Engineer: The target is Immunoglobulin, from Ruminococcus, possibly a single domain of it: MSDKLIRAERETIIIYNELDDAYIIDSSVQKHIRRFDKLGYECTDTQLYDDGTVCSKSYRVPVRAISFRNPEKRKVTEEQRQAARERFAKMRAEK

The starting antibody Fv, numbered sequentially along each chain, is: VH: QVQLQESGAEVMKPGASVKISCKATGYSVSSSKMEWVKQRPGHGLEWIGEIKPSEDSIYYNEKFKGKATFTADTSSNTAYMQLSSLTSEDSAVYYCARRLFPAMYWGQGTTLTVSS VL: DIELTQSPATLSVTPGDSVSLSCRASQSVGVYLHWYQQKSHESPRLLIKYASILHSGIPSRFSGSGSGTDFTLSINSVETEDFGMYFCQQSRSNPFTFGGGTKLEIK

Analyst: However plausible they seem, all structures and binding effects here are computed, not measured.

Engineer: The first step swaps heavy Gly26 to Ala in CDR-H1 and light Tyr32 to Arg in CDR-L1. What happens?

Analyst: The pair is predicted to be severely damaging, so the starting design remains the incumbent, our best so far. Originally, the heavy Gly26 backbone hydrogen-bonds to target Asp50, and light Tyr32 to target Asp20. The variant cannot be placed reliably on the target, and this step alone cannot assign blame.

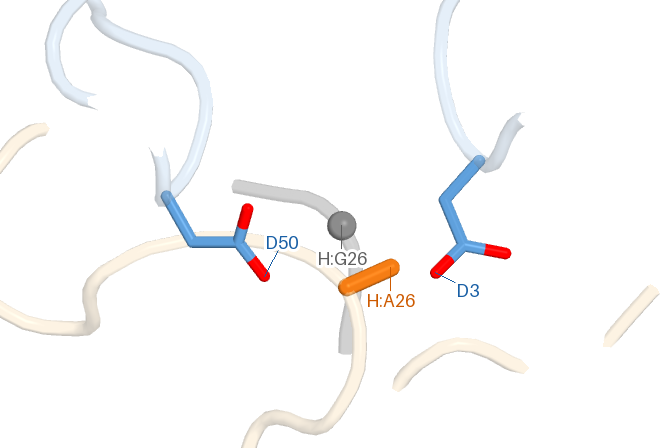
Heavy Gly26 to Ala, overlaid on the earlier pose near target Asp3 and Asp50, with the old residue gray, the new orange and the target blue. Here and below, any dashes link polar atoms that lie close in one sampled model; the text goes by what most predictions agree on, which may be fewer bonds.

Engineer: What about light Lys49 to Leu, in the framework?

Analyst: It scores far below the incumbent and is dropped. The lysine forms a salt bridge with target Glu11 and rests against target Ile13. There is no trustworthy pose for the variant, but leucine offers hydrophobic surface without charge, so losing the bridge is a likely cause.

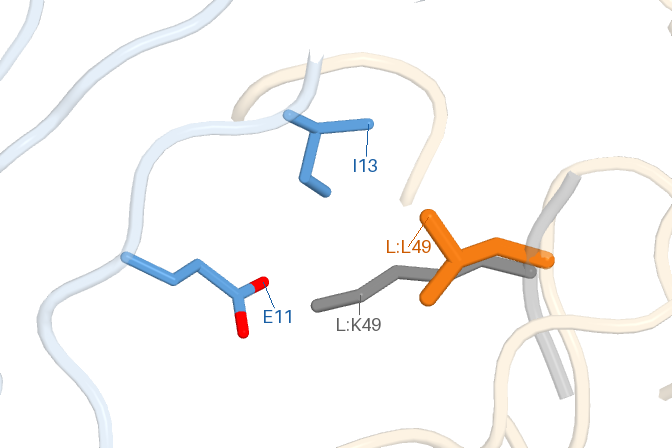
Light Lys49 to Leu, beside target Glu11 and Ile13.

Engineer: Next come heavy Gly26 to Arg and Ser31 to Gly in CDR-H1, with light Gly30 to Tyr in CDR-L1.

Analyst: Together they are predicted to be tolerated, and the incumbent stays. Heavy Arg26 keeps the bonds to target Asp50, reaches target Asp3, Lys4 and Leu5, and pairs with target Glu9. Heavy Gly31 loses serine's packing against target Leu48 but bonds to it through the backbone. Light Tyr30 lies against target Asn17 and Leu19, and heavy Lys33 gains a salt bridge to target Asp45. These added contacts bring no net gain.

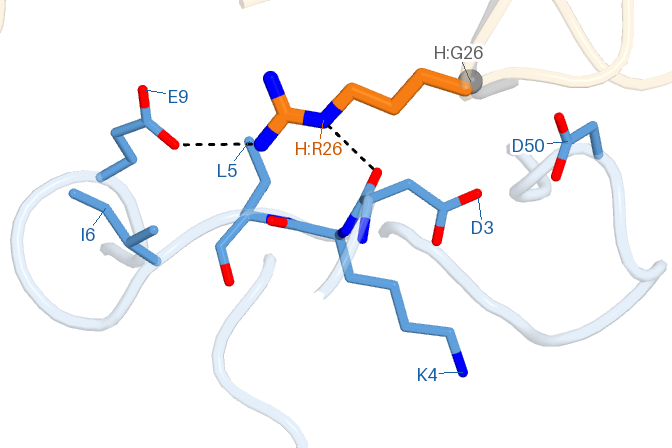
Heavy Gly26 to Arg, with target Asp3, Lys4, Leu5, Glu9 and Asp50.

Engineer: How does heavy Leu100 to Phe fare, in CDR-H3?

Analyst: This swap is predicted to be advantageous and gives a new incumbent. Leucine only grazes target Gln47 and Ser56, whereas phenylalanine settles against both and against target Cys55. The broad ring probably covers a patch of these strands that leucine cannot fill.

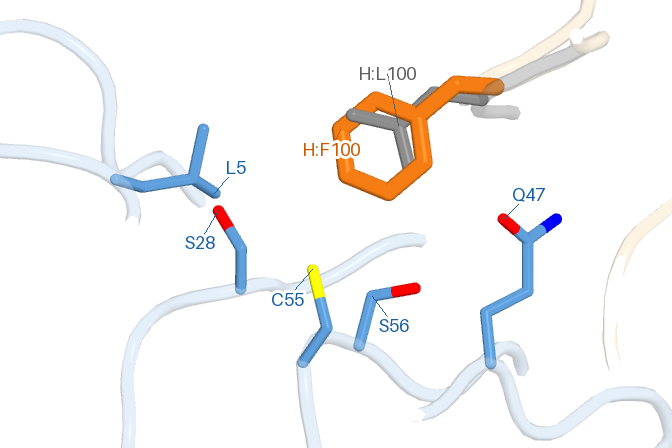
Heavy Leu100 to Phe, among target Gln47, Cys55 and Ser56.

Engineer: And its neighbour, heavy Phe101 to His?

Analyst: It scores about level with the incumbent and is not kept. Phenylalanine contacts target Glu11, Asp26, Ser27 and Ser56, of which histidine retains Asp26 and Ser27. A smaller, more polar ring seems adequate for this largely polar patch.

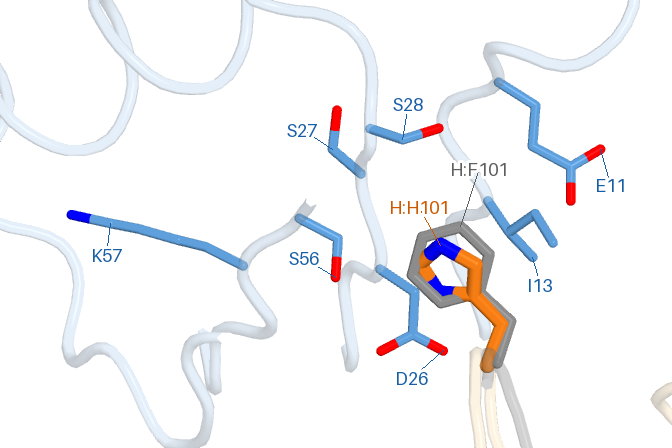
Heavy Phe101 to His, facing target Glu11, Asp26, Ser27 and Ser56.

Engineer: What does heavy Lys33 to Tyr do in CDR-H1?

Analyst: It is predicted to be neutral, so lysine stays. Lysine only skims target Asp45 and Gln47, and tyrosine finds no lasting contact, although heavy Ser32 gains a hydrogen bond to target Gln47. The position appears to contribute little here.

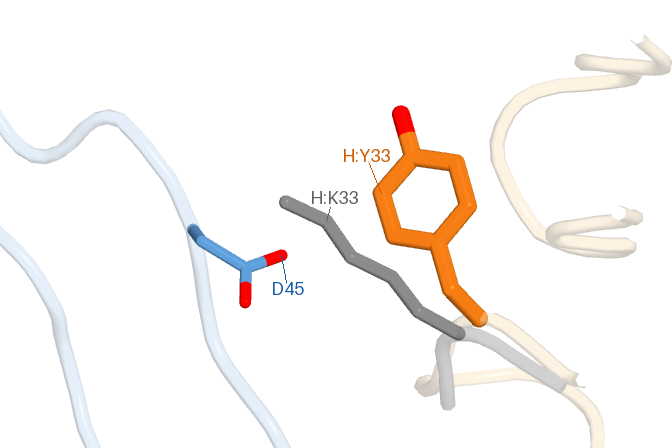
Heavy Lys33 to Tyr, near target Asp45.

Engineer: In the same loop, what about heavy Ser31 to Asn?

Analyst: That scores below the incumbent and is discarded. Serine fits against target Gln47 and Leu48 and hydrogen-bonds to the Leu48 backbone. Asparagine keeps only the Leu48 packing. Elsewhere, light Tyr32 and Arg92 gain contact with target Asp20 and Leu19, respectively. The lost bond may be the cost, since the tolerated variant with heavy Gly31 still bonds to that backbone.

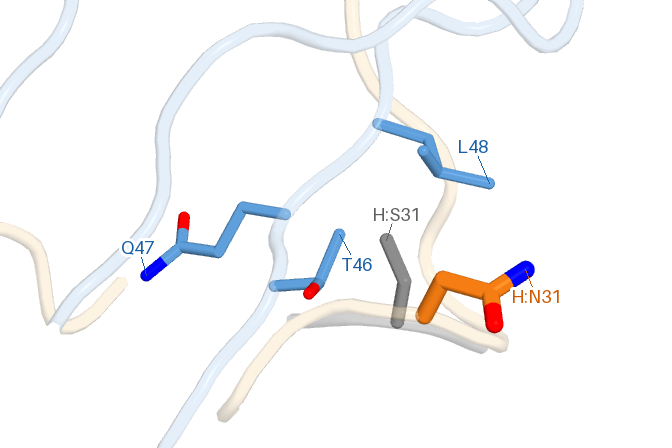
Heavy Ser31 to Asn, alongside target Thr46, Gln47 and Leu48.

Engineer: This step combines heavy Pro53 to Ala in CDR-H2, light His55 to Asn in CDR-L2 and light Arg92 to Tyr in CDR-L3.

Analyst: The combination scores above the incumbent, and all three swaps carry forward. Light Arg92 hardly reaches target Leu19, while tyrosine lies against it, a natural pairing of ring and hydrophobic side chain. The other two positions have no stable target contact before or after. They could still affect loop shape, so no single swap earns the credit.

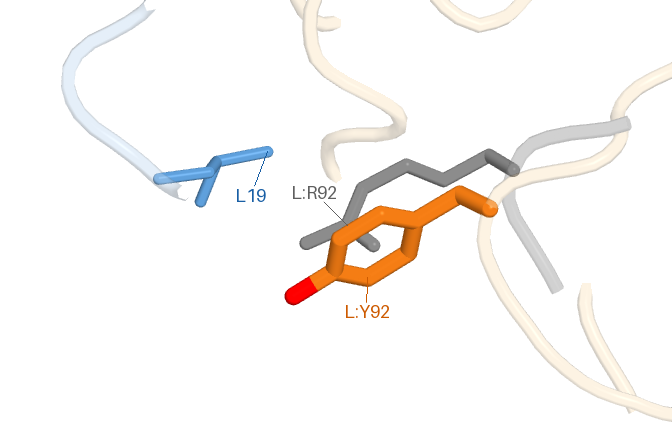
Light Arg92 to Tyr, next to target Leu19.

Engineer: Now take heavy Ala53 to Leu, heavy Phe100 to Gly and light Tyr92 to Arg.

Analyst: The set is predicted to be damaging, and the incumbent holds. Heavy Phe100 sits against target Leu5, Cys55 and Ser56, while glycine merely brushes target Gln47. Light Arg92 trades packing against target Leu19 for a salt bridge with target Asp20, and heavy Leu53 stays off the target. Heavy Phe101 gains a backbone hydrogen bond to target Ser56, and heavy Pro102 meets target Leu5. Losing two aromatic rings plausibly outweighs those gains, though the swaps' effects cannot be separated.

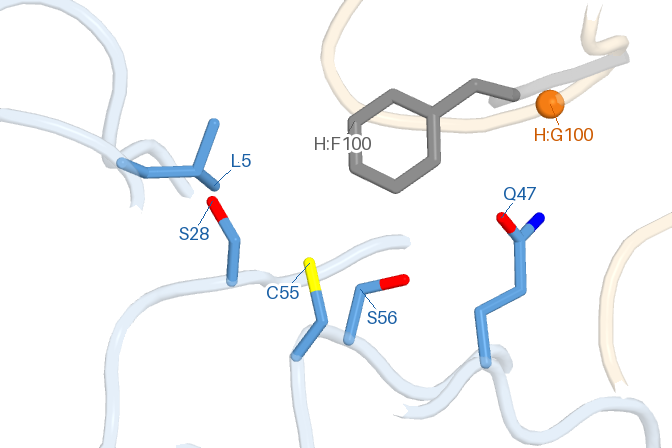
Heavy Phe100 to Gly, with target Leu5, Gln47, Cys55 and Ser56.

Engineer: What follows from heavy Phe101 to Ser, plus light Ser28 to Gln in CDR-L1?

Analyst: They are predicted to be tolerated, without displacing the incumbent. Heavy Ser101 gives up the ring's broad coverage but touches and hydrogen-bonds to target Asp26, so a polar bond may compensate for lost bulk. Light Gln28 loses a faint contact with target Leu19. Meanwhile, light Val31 meets target Asn17, and heavy Phe100 leaves target Cys55.

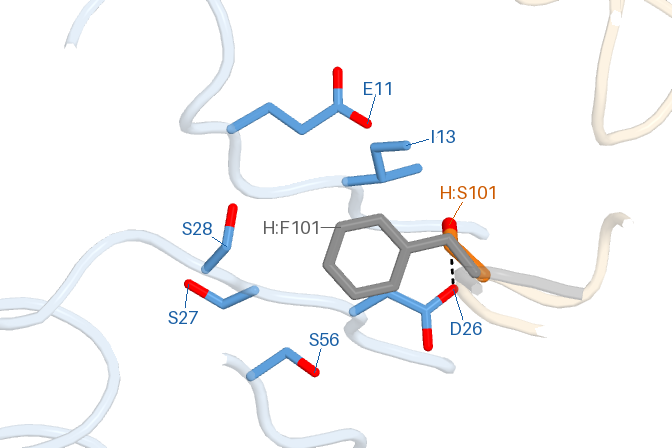
Heavy Phe101 to Ser, near target Ile13, Asp26, Ser27 and Ser28.

Engineer: How about heavy Phe100 to Ile and light Tyr32 to Phe, with light Ile53 to Tyr in CDR-L2?

Analyst: This variant scores far below the incumbent and is set aside. In the incumbent, heavy Phe100 covers target Leu5, Cys55 and Ser56, light Tyr32 hydrogen-bonds to target Asp20, and light Ile53 leans on target Ile13. The swaps remove a ring, remove a hydroxyl and add bulk, respectively. Any could matter, and no dependable pose emerges to tell us which.

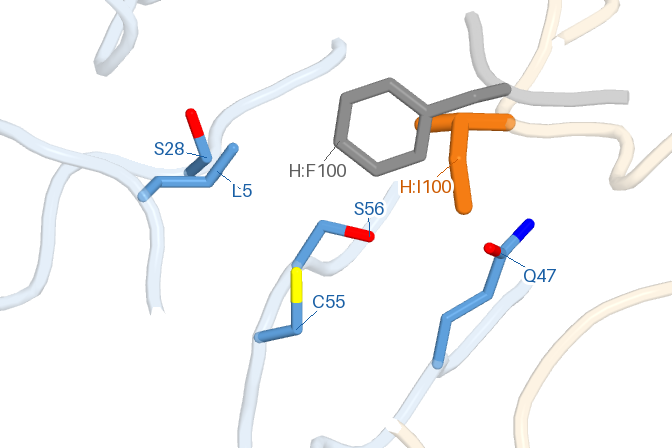
Heavy Phe100 to Ile, overlaid on the earlier pose by target Leu5, Cys55 and Ser56.

Engineer: Next is heavy Phe101 to Val, with light Tyr50 to Asn and light Ser56 to Val in CDR-L2.

Analyst: These are predicted to be damaging together, so none is kept. Heavy Val101 retains only target Ile13 and Asp26. Light Asn50 still touches target Ile15 but loses tyrosine's contact with target Ile13 and its hydrogen bond to target Asp26. Light Val56 sits more snugly against target Ala8 and Glu9, and heavy Lys33 pairs with target Asp45. Since heavy position 101 accepts even serine, I suspect the tyrosine's loss, though it is not isolated.

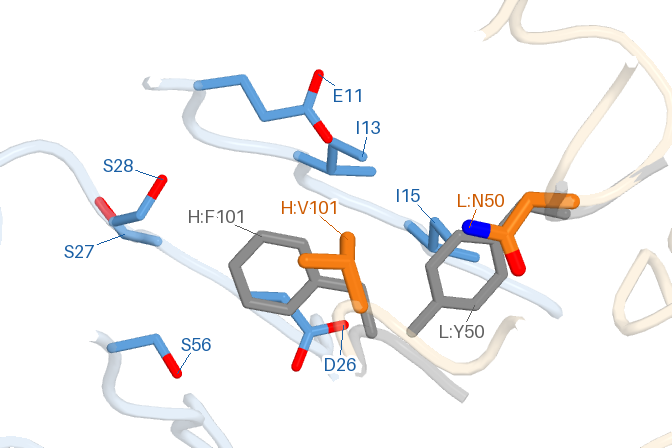
Heavy Phe101 to Val and light Tyr50 to Asn, around target Ile13, Ile15 and Asp26.

Engineer: And heavy Phe101 to His together with heavy Pro102 to Gln, both in CDR-H3?

Analyst: The pair scores above the incumbent and replaces it. Histidine keeps most of phenylalanine's contacts and adds hydrogen bonds to target Asp26 and Ser28, which suits a ring bearing nitrogens. Heavy Gln102, like the proline, only grazes target Asp26, while heavy Phe100 shifts from target Ser56 to Ser28. Histidine alone is neutral on an earlier incumbent, so removing proline may let the loop position it better, but that is an inference.

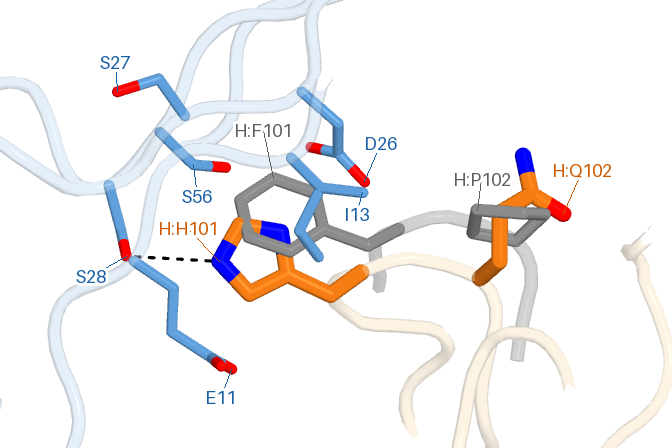
Heavy Phe101 to His and Pro102 to Gln, with target Glu11, Ile13, Asp26 and Ser28.

Engineer: What does heavy Gly26 to Ala do by itself?

Analyst: It is predicted to be tolerated, leaving the incumbent in place. Alanine preserves the backbone bonds to target Asp50 and adds contact with target Asp3. This points toward light Tyr32 to Arg as the trouble in the first step, although the surrounding design differs.

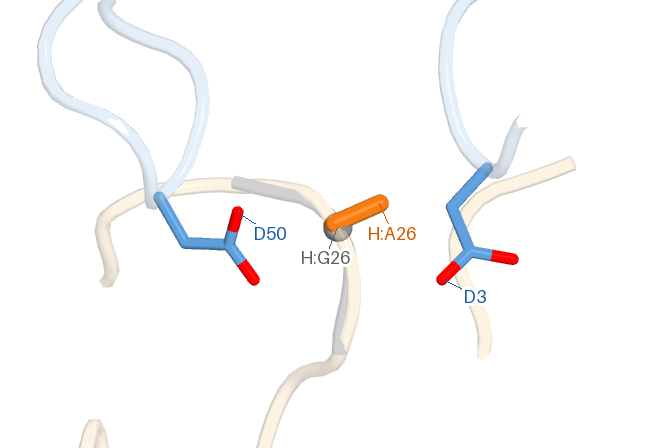
Heavy Gly26 to Ala, near target Asp3 and Asp50.

Engineer: And heavy Gly26 to Ser?

Analyst: It scores roughly even with the incumbent, so glycine remains. Serine touches target Asp3 and keeps the backbone-to-backbone bond with target Asp50, losing the other bond to that residue. The main chain seems to matter more here than the side chain.

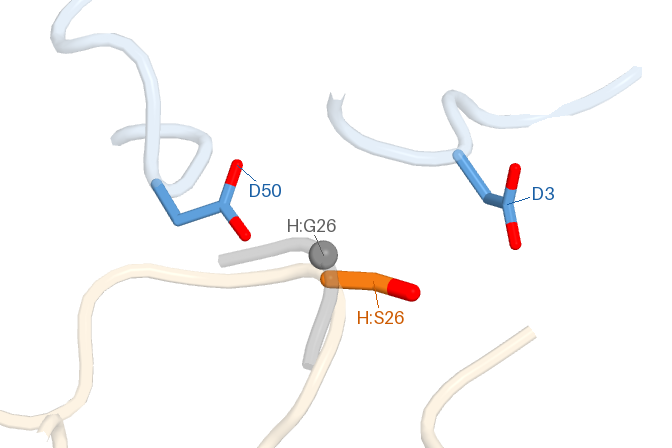
Heavy Gly26 to Ser, beside target Asp3 and Asp50.

Engineer: Which design is best overall?

Analyst: The current incumbent: VH: QVQLQESGAEVMKPGASVKISCKATGYSVSSSKMEWVKQRPGHGLEWIGEIKASEDSIYYNEKFKGKATFTADTSSNTAYMQLSSLTSEDSAVYYCARRFHQAMYWGQGTTLTVSS VL: DIELTQSPATLSVTPGDSVSLSCRASQSVGVYLHWYQQKSHESPRLLIKYASILNSGIPSRFSGSGSGTDFTLSINSVETEDFGMYFCQQSYSNPFTFGGGTKLEIK

It carries heavy Pro53 to Ala, Leu100 to Phe, Phe101 to His and Pro102 to Gln, plus light His55 to Asn and Arg92 to Tyr. It scores far above the start, with moderate confidence in its predicted interface.

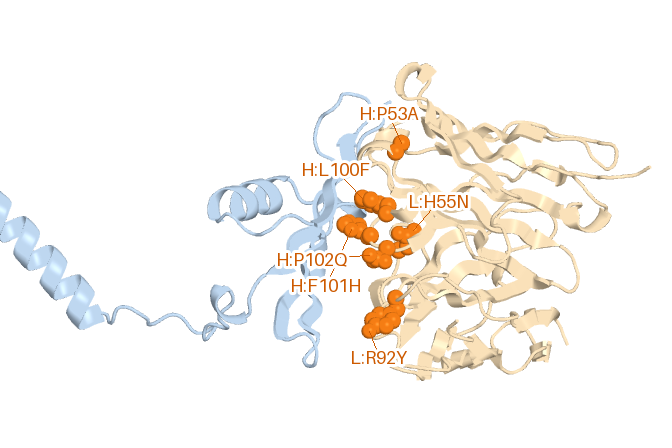
The whole final complex, with the target pale blue, the binder pale orange and side chains that differ from the start as orange spheres.

Engineer: So what does this target want from a binder?

Analyst: In CDR-H3, the predictions favor an aromatic ring at heavy 100, against target Leu5, Ser28 and Cys55. Heavy 101 is more forgiving, with histidine, accompanied by heavy Gln102, bonding to target Asp26 and Ser28. They also favor a small residue at heavy 31 that bonds to the target Leu48 backbone. Heavy Lys52 pairs with target Asp45, and heavy Arg98 and Arg99 bond to target Gln47, though no swap tests these.

On the light chain, they favor a positive charge at 49 facing target Glu11. Less certainly, they favor light Tyr50 and Ile53 over target Ile13, and tyrosine at light 32 and 92, although neither of those last two is a main contact in the final model.

They argue against removing the charge at light 49, placing asparagine at heavy 31, or combining swaps that strip aromatic rings from the interface. Extra side-chain contacts at heavy 26 bring no predicted advantage.